The target is a DUF86 domain-containing protein from Chloroflexota.

Target sequence: MARETHYDLYLDAVDRLNSIIEDIRIKCAKKELDFNSKVPPKTIEVAEMLVATGLPHQINNFASTLETLYGNDIQLNN

Starting nanobody binder, numbered sequentially along the chain: EVQLVESGGGLVQPGGSLTLSCAASGFTIRYFILAWYRQAPGKKRELVAYIGIFGSTKYMKSVKGRFTISRDNAKNSVYLQMNSLRAEDTAVYYCAAQPFGTDNYYWGQGTLVTVSS

This is the structural model for those sequences.
């Protein structure tokens, strides 16, 4: 029971990070911007390494960082 | 119940193109690292390309620039676009899925690609 709850928190964190990255990809595509120019490929590699930690808090913190760095800038150009 | 089914293999001339598809059922690929492997007759299975949960990609040296792996989580599918095919690309191609954080692998049955004049 406790292990399934941790796994749910982990999956929720992974899903949130995926949603933020995908939202950035979609916004880049709509503006005809190259995603890799906006978000360095190393940033995506770090995101994938953080998922490997299995630590929902760290995954969520990184998701919030990406949203702050890339989400608002793209939204303001809307 | 858990399945990976490859399709799109066939006979193609050198220099040609082919798109392989792999449809997953019984699980969602969202949380999986996905890969294509190939095995030529008498050789060991080798990694061709892989794509991470968030889209990072890696390719074996001999296919880099010619092959492109992609994933579509909404369609629960992974693809391999193969361009500029060569005779040495002839092999059975296997789709593989690895759950994040485990050594468990799901494997497809394979699809044959033959590149020949």
């Amino acid at each position: 029971m406790a292990r399934e709850t941790h796994y749910d928190l982990y999956l929720d964190a992974v899903d949130r990070l995926n949603s933020i990255i995908e939202d950035i990809r979609i916004k880049c595509a709509k503006k005809e911007l190259d995603f890799n120019s906006k978000v360095p490929p190393k940033t995506i590699e770090v995101a994938e390494m953080l998922v490997a930690t299995g630590l929902p808090h760290q995954i969520n913190n990184f998701a919030s960082t990406l949203e702050t760095l890339y989400g608002n800038d793209i939204q303001l150009n809307n | 119940e858990v399945q990976l089914v490859e399709s799109g293999g066939g006979l193609v001339q050198p220099g040609g193109s082919l798109t392989l598809s792999c449809a997953a059922s019984g699980f969602t690929i969202r949380y999986f690292i996905l890969a294509w492997y190939r095995q030529a007759p008498g050789k060991k299975r080798e990694l061709v390309a892989y794509i991470g949960i968030f889209g990072s990609t890696k390719y074996m040296k001999s296919v880099k620039g010619r092959f492109t792996i992609s994933r579509d989580n909404a369609k629960n599918s992974v693809y391999l676009q193969m361009n500029s095919l060569r005779a040495e690309d002839t092999a059975v191609y296997y789709c593989a899925a690895q759950p994040f954080g485990t050594d468990n692998y799901y494997w497809g049955q394979g699809t044959l690609v033959t590149v020949s004049s």

Every structure and every shift in binding described here is predicted, not measured.

Candidate 1. What happens with isoleucine in place of the binder's Phe54, a CDR2 residue that rests against target Val14, Leu17, Asn18, Ile21, Ala47, Glu48 and Val51?

Result: The two tie in silico, and the parent sequence, the best so far, stays. Isoleucine loses target Val14, Asn18, Ile21 and a backbone hydrogen bond to Arg25, but its remaining hydrophobic contacts apparently suffice.

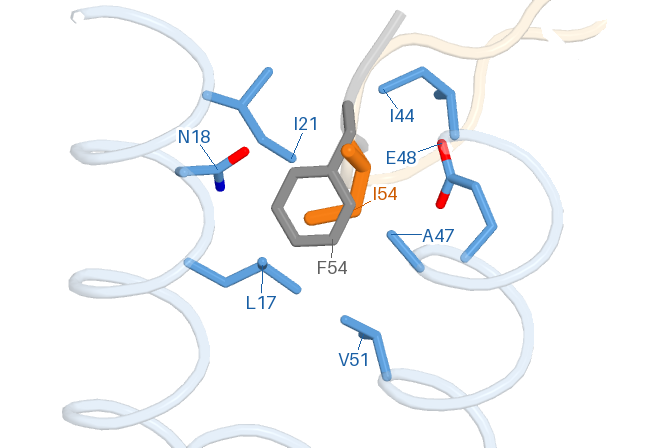
Isoleucine (orange) in place of Phe54 (gray), with target residues including Leu17, Ala47 and Val51 in blue. These views use one predicted model apiece and draw its polar contacts as dashes; the text follows the consensus of the predictions, so the two can differ.

Candidate 2. What about tyrosine in place of Phe54, plus alanine in place of Ser56, which hydrogen-bonds to target Glu48 through both backbone and side chain?

Result: The pair underperforms in silico and is dropped. It cannot be placed reliably on the target; burying a new hydroxyl or losing serine's could be responsible.

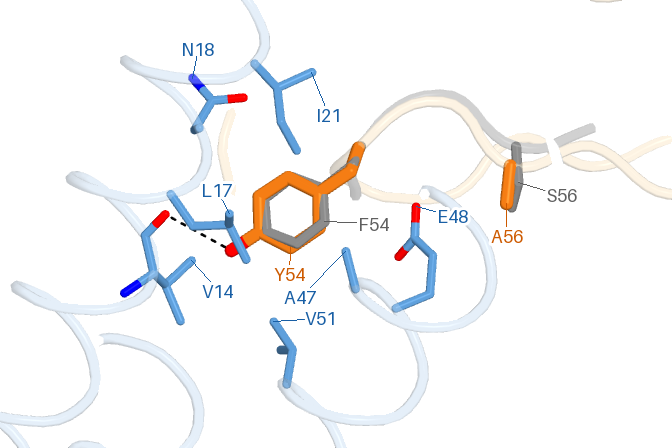
Tyrosine in place of Phe54 and alanine in place of Ser56, with target Leu17, Ile21 and Glu48.

Candidate 3. In CDR3, how does the binder fare with phenylalanine in place of Pro99 and alanine in place of Gly101, where neither original steadily touches the target?

Result: This is predicted to boost binding and becomes the parent sequence. Phe99 meets target Tyr7, while Ala101 grazes target Ala52. The aromatic pairing is a plausible reason, though neither change is tested alone.

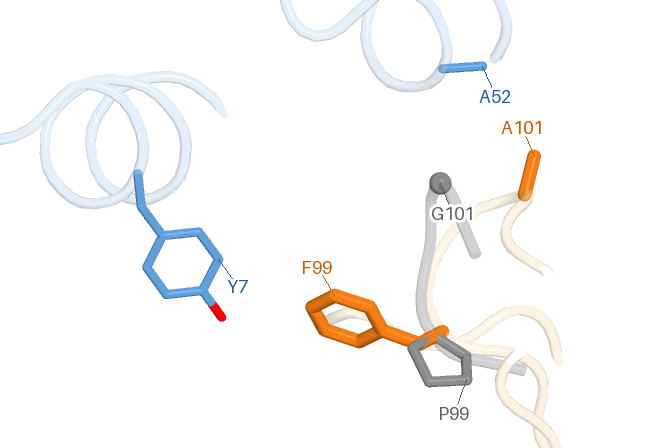
Phenylalanine in place of Pro99 and alanine in place of Gly101, with target Tyr7 and Ala52.

Candidate 4. The binder's Ile53, in CDR2, leans on target Val51. What does valine in place of Ile53 do?

Result: Predicted binding is about level, so isoleucine stays. The shorter valine trades that contact for a backbone hydrogen bond to target Glu48, perhaps an even exchange.

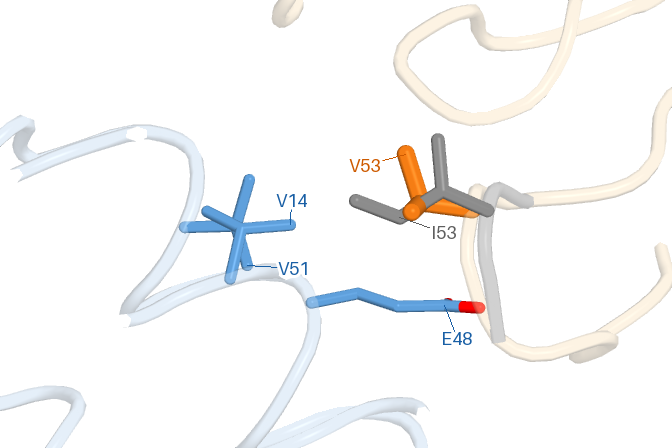
Valine in place of Ile53, with target Val14, Glu48 and Val51.

Candidate 5. What if valine in place of Ile53 comes with proline in place of Phe100, a CDR3 residue lying against target Tyr10, Leu11, Val14 and Val51?

Result: Superior by the score, both changes carry forward. Val53 again bonds to target Glu48, Pro100 contacts target Val51 and Ala52, Phe99 gains target Tyr10, and Ala101 settles against target Ala52. Since valine alone is neutral, proline likely makes the difference, perhaps by stiffening the loop and making room for its neighbors.

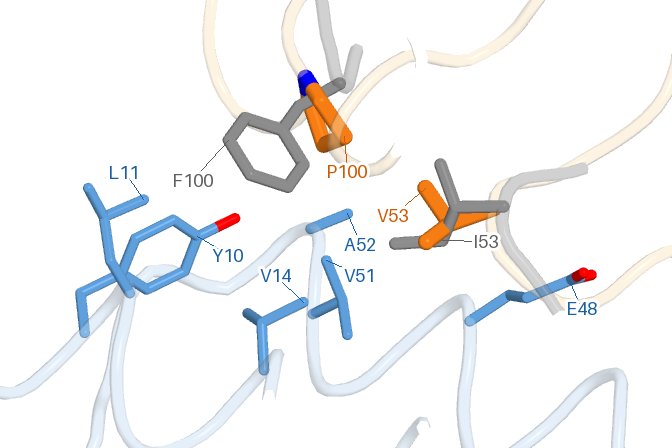
Proline in place of Phe100 and valine in place of Ile53, with target Tyr10, Glu48, Val51 and Ala52.

Candidate 6. The binder's Phe99 now spans target Tyr7 and Tyr10. How does leucine in place of Phe99 compare?

Result: It is inferior by the score, and phenylalanine stays. Leucine reaches only target Tyr7, and Pro100 loses target Ala52. Spanning both tyrosines probably takes a broad ring.

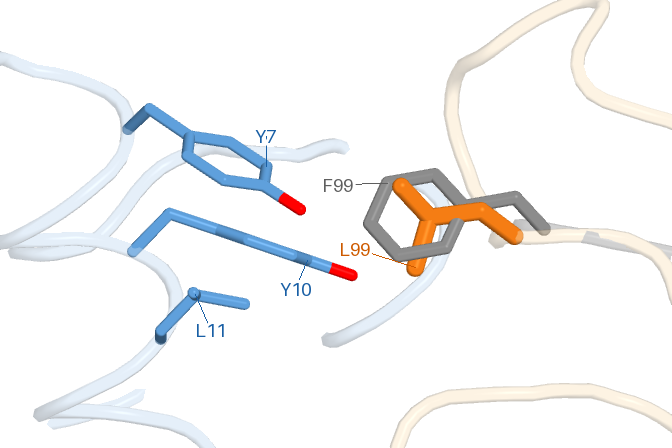
Leucine in place of Phe99, with target Tyr7, Tyr10 and Leu11.

Candidate 7. What follows from lysine in place of Tyr31, a CDR1 residue that covers target Leu11, Val14 and Asp15 and hydrogen-bonds to that aspartate?

Result: Predicted binding diminishes sharply, and tyrosine stays. No dependable bound arrangement emerges. Lysine could in principle pair with aspartate, but probably cannot replace the ring's flat surface against the helix.

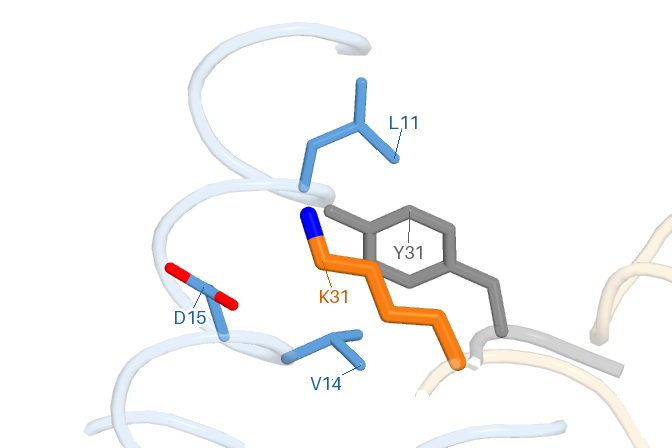
Lysine in place of Tyr31, with target Leu11, Val14 and Asp15.

Candidate 8. The binder's Arg30, in CDR1, forms a salt bridge with target Asp15, and its Gly52, in CDR2, brushes target Glu48. What about proline in place of Arg30 and arginine in place of Gly52?

Result: The candidate underperforms badly in silico and is discarded. Arg52 lies against target Glu48, but the salt bridge disappears, Tyr31 exchanges target Leu11 for Asn18, and Ala101 loses target Ala52. Lost charge pairing and a distorted CDR1 may contribute, though the changes are not separated.

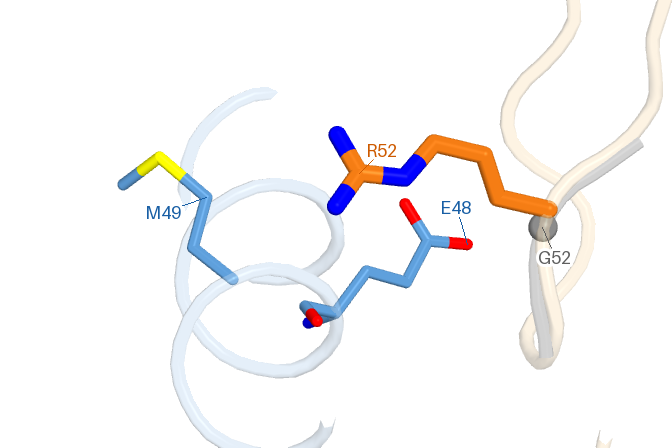
Arginine in place of Gly52, with target Glu48 and Met49.

Candidate 9. The binder's Tyr31 and Ser56 hydrogen-bond to target Asp15 and Glu48, respectively. What comes of serine in place of Tyr31 and tyrosine in place of Ser56?

Result: Far inferior by the score, the pair is dropped. Ser31 merely skims target Val14, while Tyr56 lies along target Glu45 and Glu48, hydrogen-bonding only through its backbone. The added ring apparently cannot offset the lost interactions.

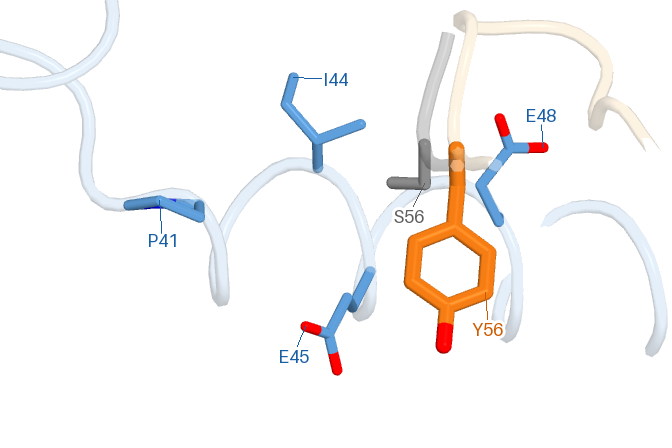
Tyrosine in place of Ser56, with target Pro41, Ile44, Glu45 and Glu48.

Candidate 10. What is the effect of histidine in place of Gly52, which only just reaches target Glu48?

Result: It roughly matches the parent sequence in silico and is not adopted. Histidine makes fuller contact with that glutamate, while Pro100 loses target Ala52. There seems to be room here, but little reward for filling it.

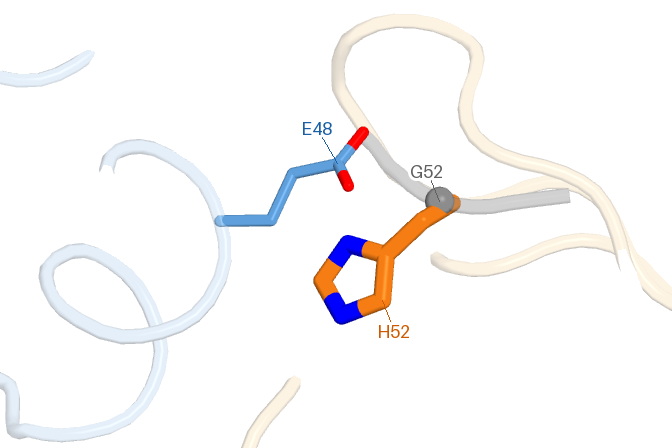
Histidine in place of Gly52, with target Glu48.

Candidate 11. The binder's Pro100 touches target Val51 and Ala52, and its Ala101 shares the latter. What about tryptophan in place of Pro100 and leucine in place of Ala101?

Result: These changes are predicted to diminish binding greatly, and neither is kept. Trp100 retains only target Ala52, while Leu101 shifts to target Tyr10 and Gly54. The combined bulk may spoil the loop's close fit.

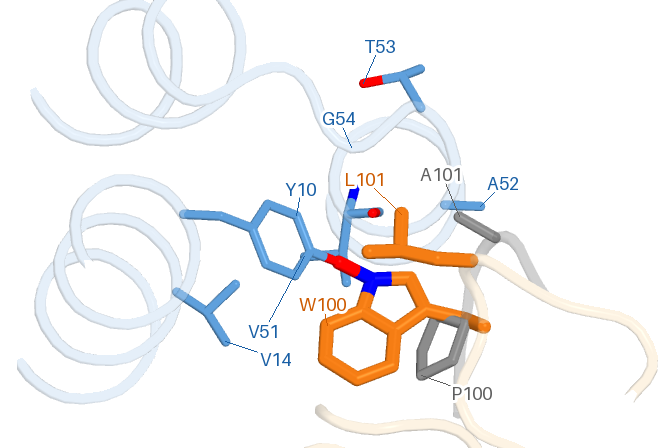
Tryptophan in place of Pro100 and leucine in place of Ala101, with target Tyr10, Ala52 and Gly54.

Candidate 12. How does the binder respond to phenylalanine in place of Tyr31, a partner of target Asp15, and asparagine in place of Phe54, which nestles among target Leu17, Ile21 and Val51?

Result: It underperforms heavily in silico, and the parent sequence stands. No convincing complex is predicted. Losing a hydrogen-bonding hydroxyl while putting a polar amide into a hydrophobic patch plausibly undermines two anchors at once.

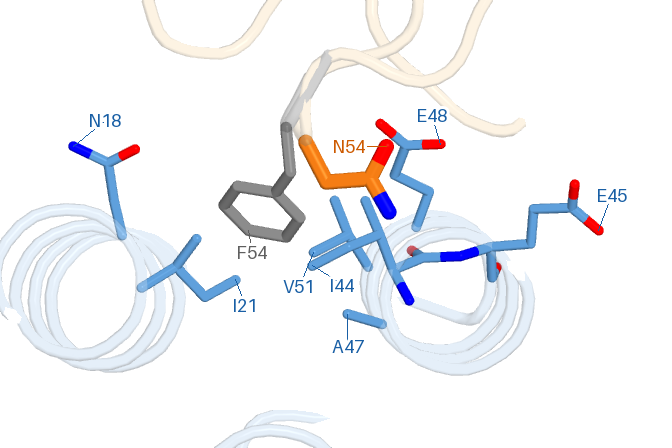
Asparagine in place of Phe54, laid onto the parent sequence's pose, with target Ile21, Ala47 and Val51.

Candidate 13. What happens with glutamate in place of Lys58, a CDR2 residue without lasting target contact, and glycine in place of Ala101, which touches target Ala52?

Result: Predicted binding falls steeply, so both are dropped. Glu58 has no steady partner, Gly101 forms a backbone-to-backbone hydrogen bond with target Ala52, and Phe54 loses its bond to target Arg25. A looser loop or the charge reversal may outweigh contacts gained elsewhere.

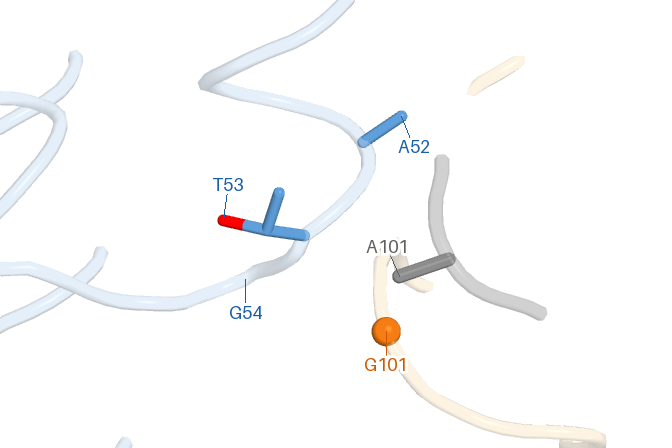
Glycine in place of Ala101, with target Ala52, Thr53 and Gly54.

Candidate 14. What about glutamate in place of Tyr105, a CDR3 residue with no regular partner on the target?

Result: It outperforms the parent sequence in silico and replaces it. Glu105 makes no steady contact either, so the contacts do not explain the gain.

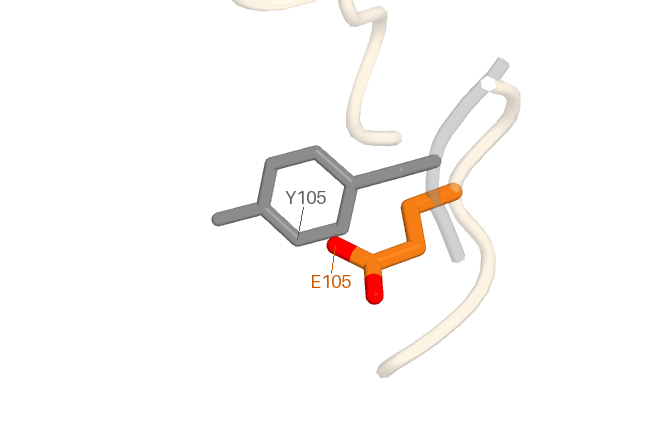
Glutamate in place of Tyr105, with no target residue near enough to draw.

Candidate 15. How do lysine in place of Ser56, a partner of target Glu48, and methionine in place of Ala101, now lightly touching target Tyr10, Val51, Ala52 and Gly54, fare together?

Result: They are inferior by the score and left behind. Lys56 forms a salt bridge with target Glu45 but lacks serine's side-chain bond to Glu48; Met101 presses on target Tyr10 and Gly54. The new contacts may not repay that loss and the cost of ordering long, flexible side chains.

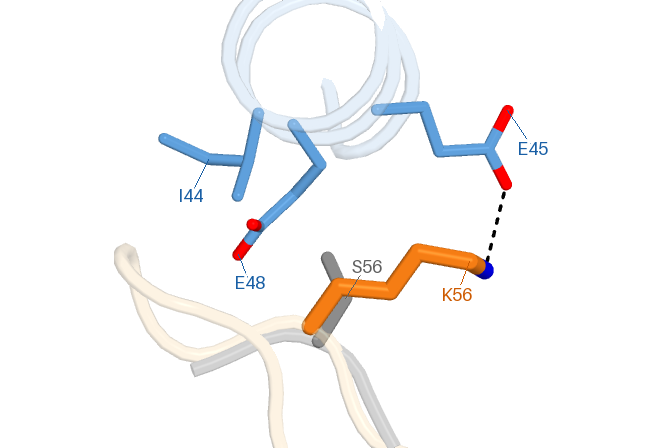
Lysine in place of Ser56, with target Ile44, Glu45 and Glu48.

Candidate 16. What comes of valine in place of Ile33, in CDR1, and glycine in place of Asp103, in CDR3, where neither original consistently meets the target?

Result: The pair is predicted to boost binding and joins the parent sequence. Neither new residue holds a target contact, leaving the cause unexplained.

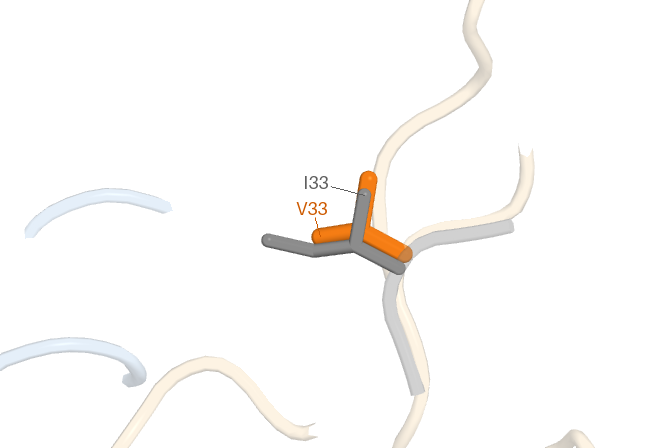
Valine in place of Ile33, with no target residue near enough to draw.

Candidate 17. The binder's Val33 has no steady target partner, and its Ala101 now rests on target Tyr10. What about isoleucine in place of Val33 and glycine in place of Ala101?

Result: This is far inferior by the score and is not kept. Ile33 grazes target Ala52, and Gly101 leaves target Tyr10 to bond with the backbone of Ala52. The resemblance to candidate 13 suggests that alanine's methyl matters, although neither candidate isolates it.

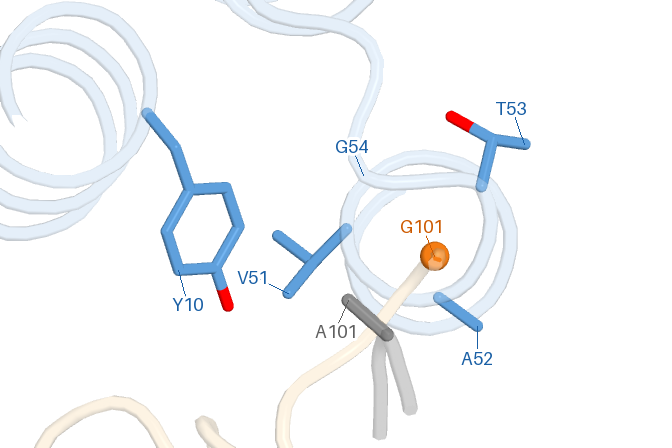
Glycine in place of Ala101, with target Tyr10, Val51 and Ala52.

Candidate 18. What does serine in place of Phe54 do, given the ring's position among target Leu17, Asn18, Ile21, Ala47, Glu48 and Val51?

Result: It underperforms severely in silico, and phenylalanine stays. The binder finds no well-defined position, probably because serine is too small and polar for this patch between helices.

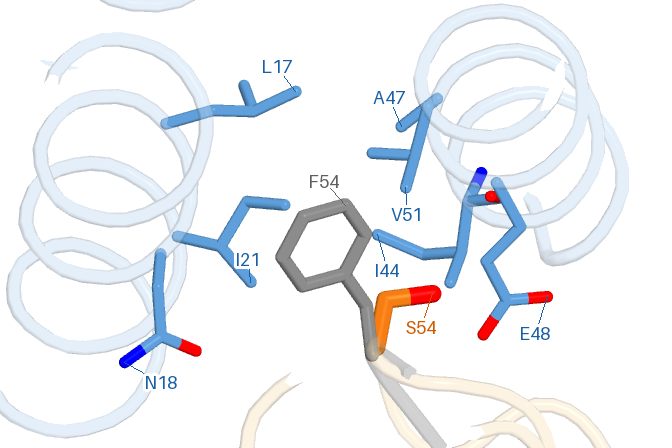
Serine in place of Phe54, laid onto the parent sequence's pose, with target Leu17, Ile21 and Val51.

The best design overall is candidate 16, which far outperforms the start in silico and has a confidently predicted interface. It carries Val33, Val53, Phe99, Pro100, Ala101, Gly103 and Glu105.

Final sequence: EVQLVESGGGLVQPGGSLTLSCAASGFTIRYFVLAWYRQAPGKKRELVAYIGVFGSTKYMKSVKGRFTISRDNAKNSVYLQMNSLRAEDTAVYYCAAQFPATGNEYWGQGTLVTVSS

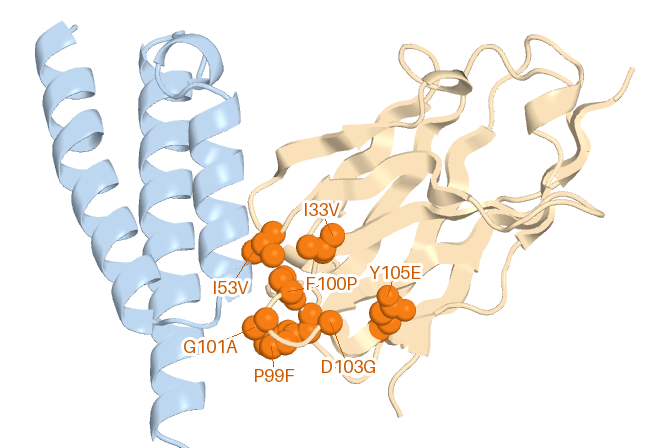
The final complex, with the target pale blue, the binder pale orange and side chains that differ from the start as orange spheres.

Against this largely helical surface, the predictions favor a binder that uses all three loops. In CDR1, they favor tyrosine at 31, covering target Leu11 and Val14 and bonding to Asp15, with arginine at 30 pairing with the same aspartate. In CDR2, they favor a sizeable hydrophobic residue at 54, phenylalanine or, in the starting background, isoleucine, against target Leu17, Ala47 and Val51. Beside it, the backbone at 53 to 56 and the Ser56 hydroxyl hold target Glu48. In CDR3, they favor phenylalanine at 99 against target Tyr7 and Tyr10, followed by compact proline and alanine. Glu105, and Val33 together with Gly103, are favored without steady target contacts.

The predictions argue against small polar residues at 54 and against losing the rings at 31 or 99. On the less certain evidence of paired changes, they also disfavor proline at 30, replacing Ser56, combined bulk at 100 and 101, and glycine at 101.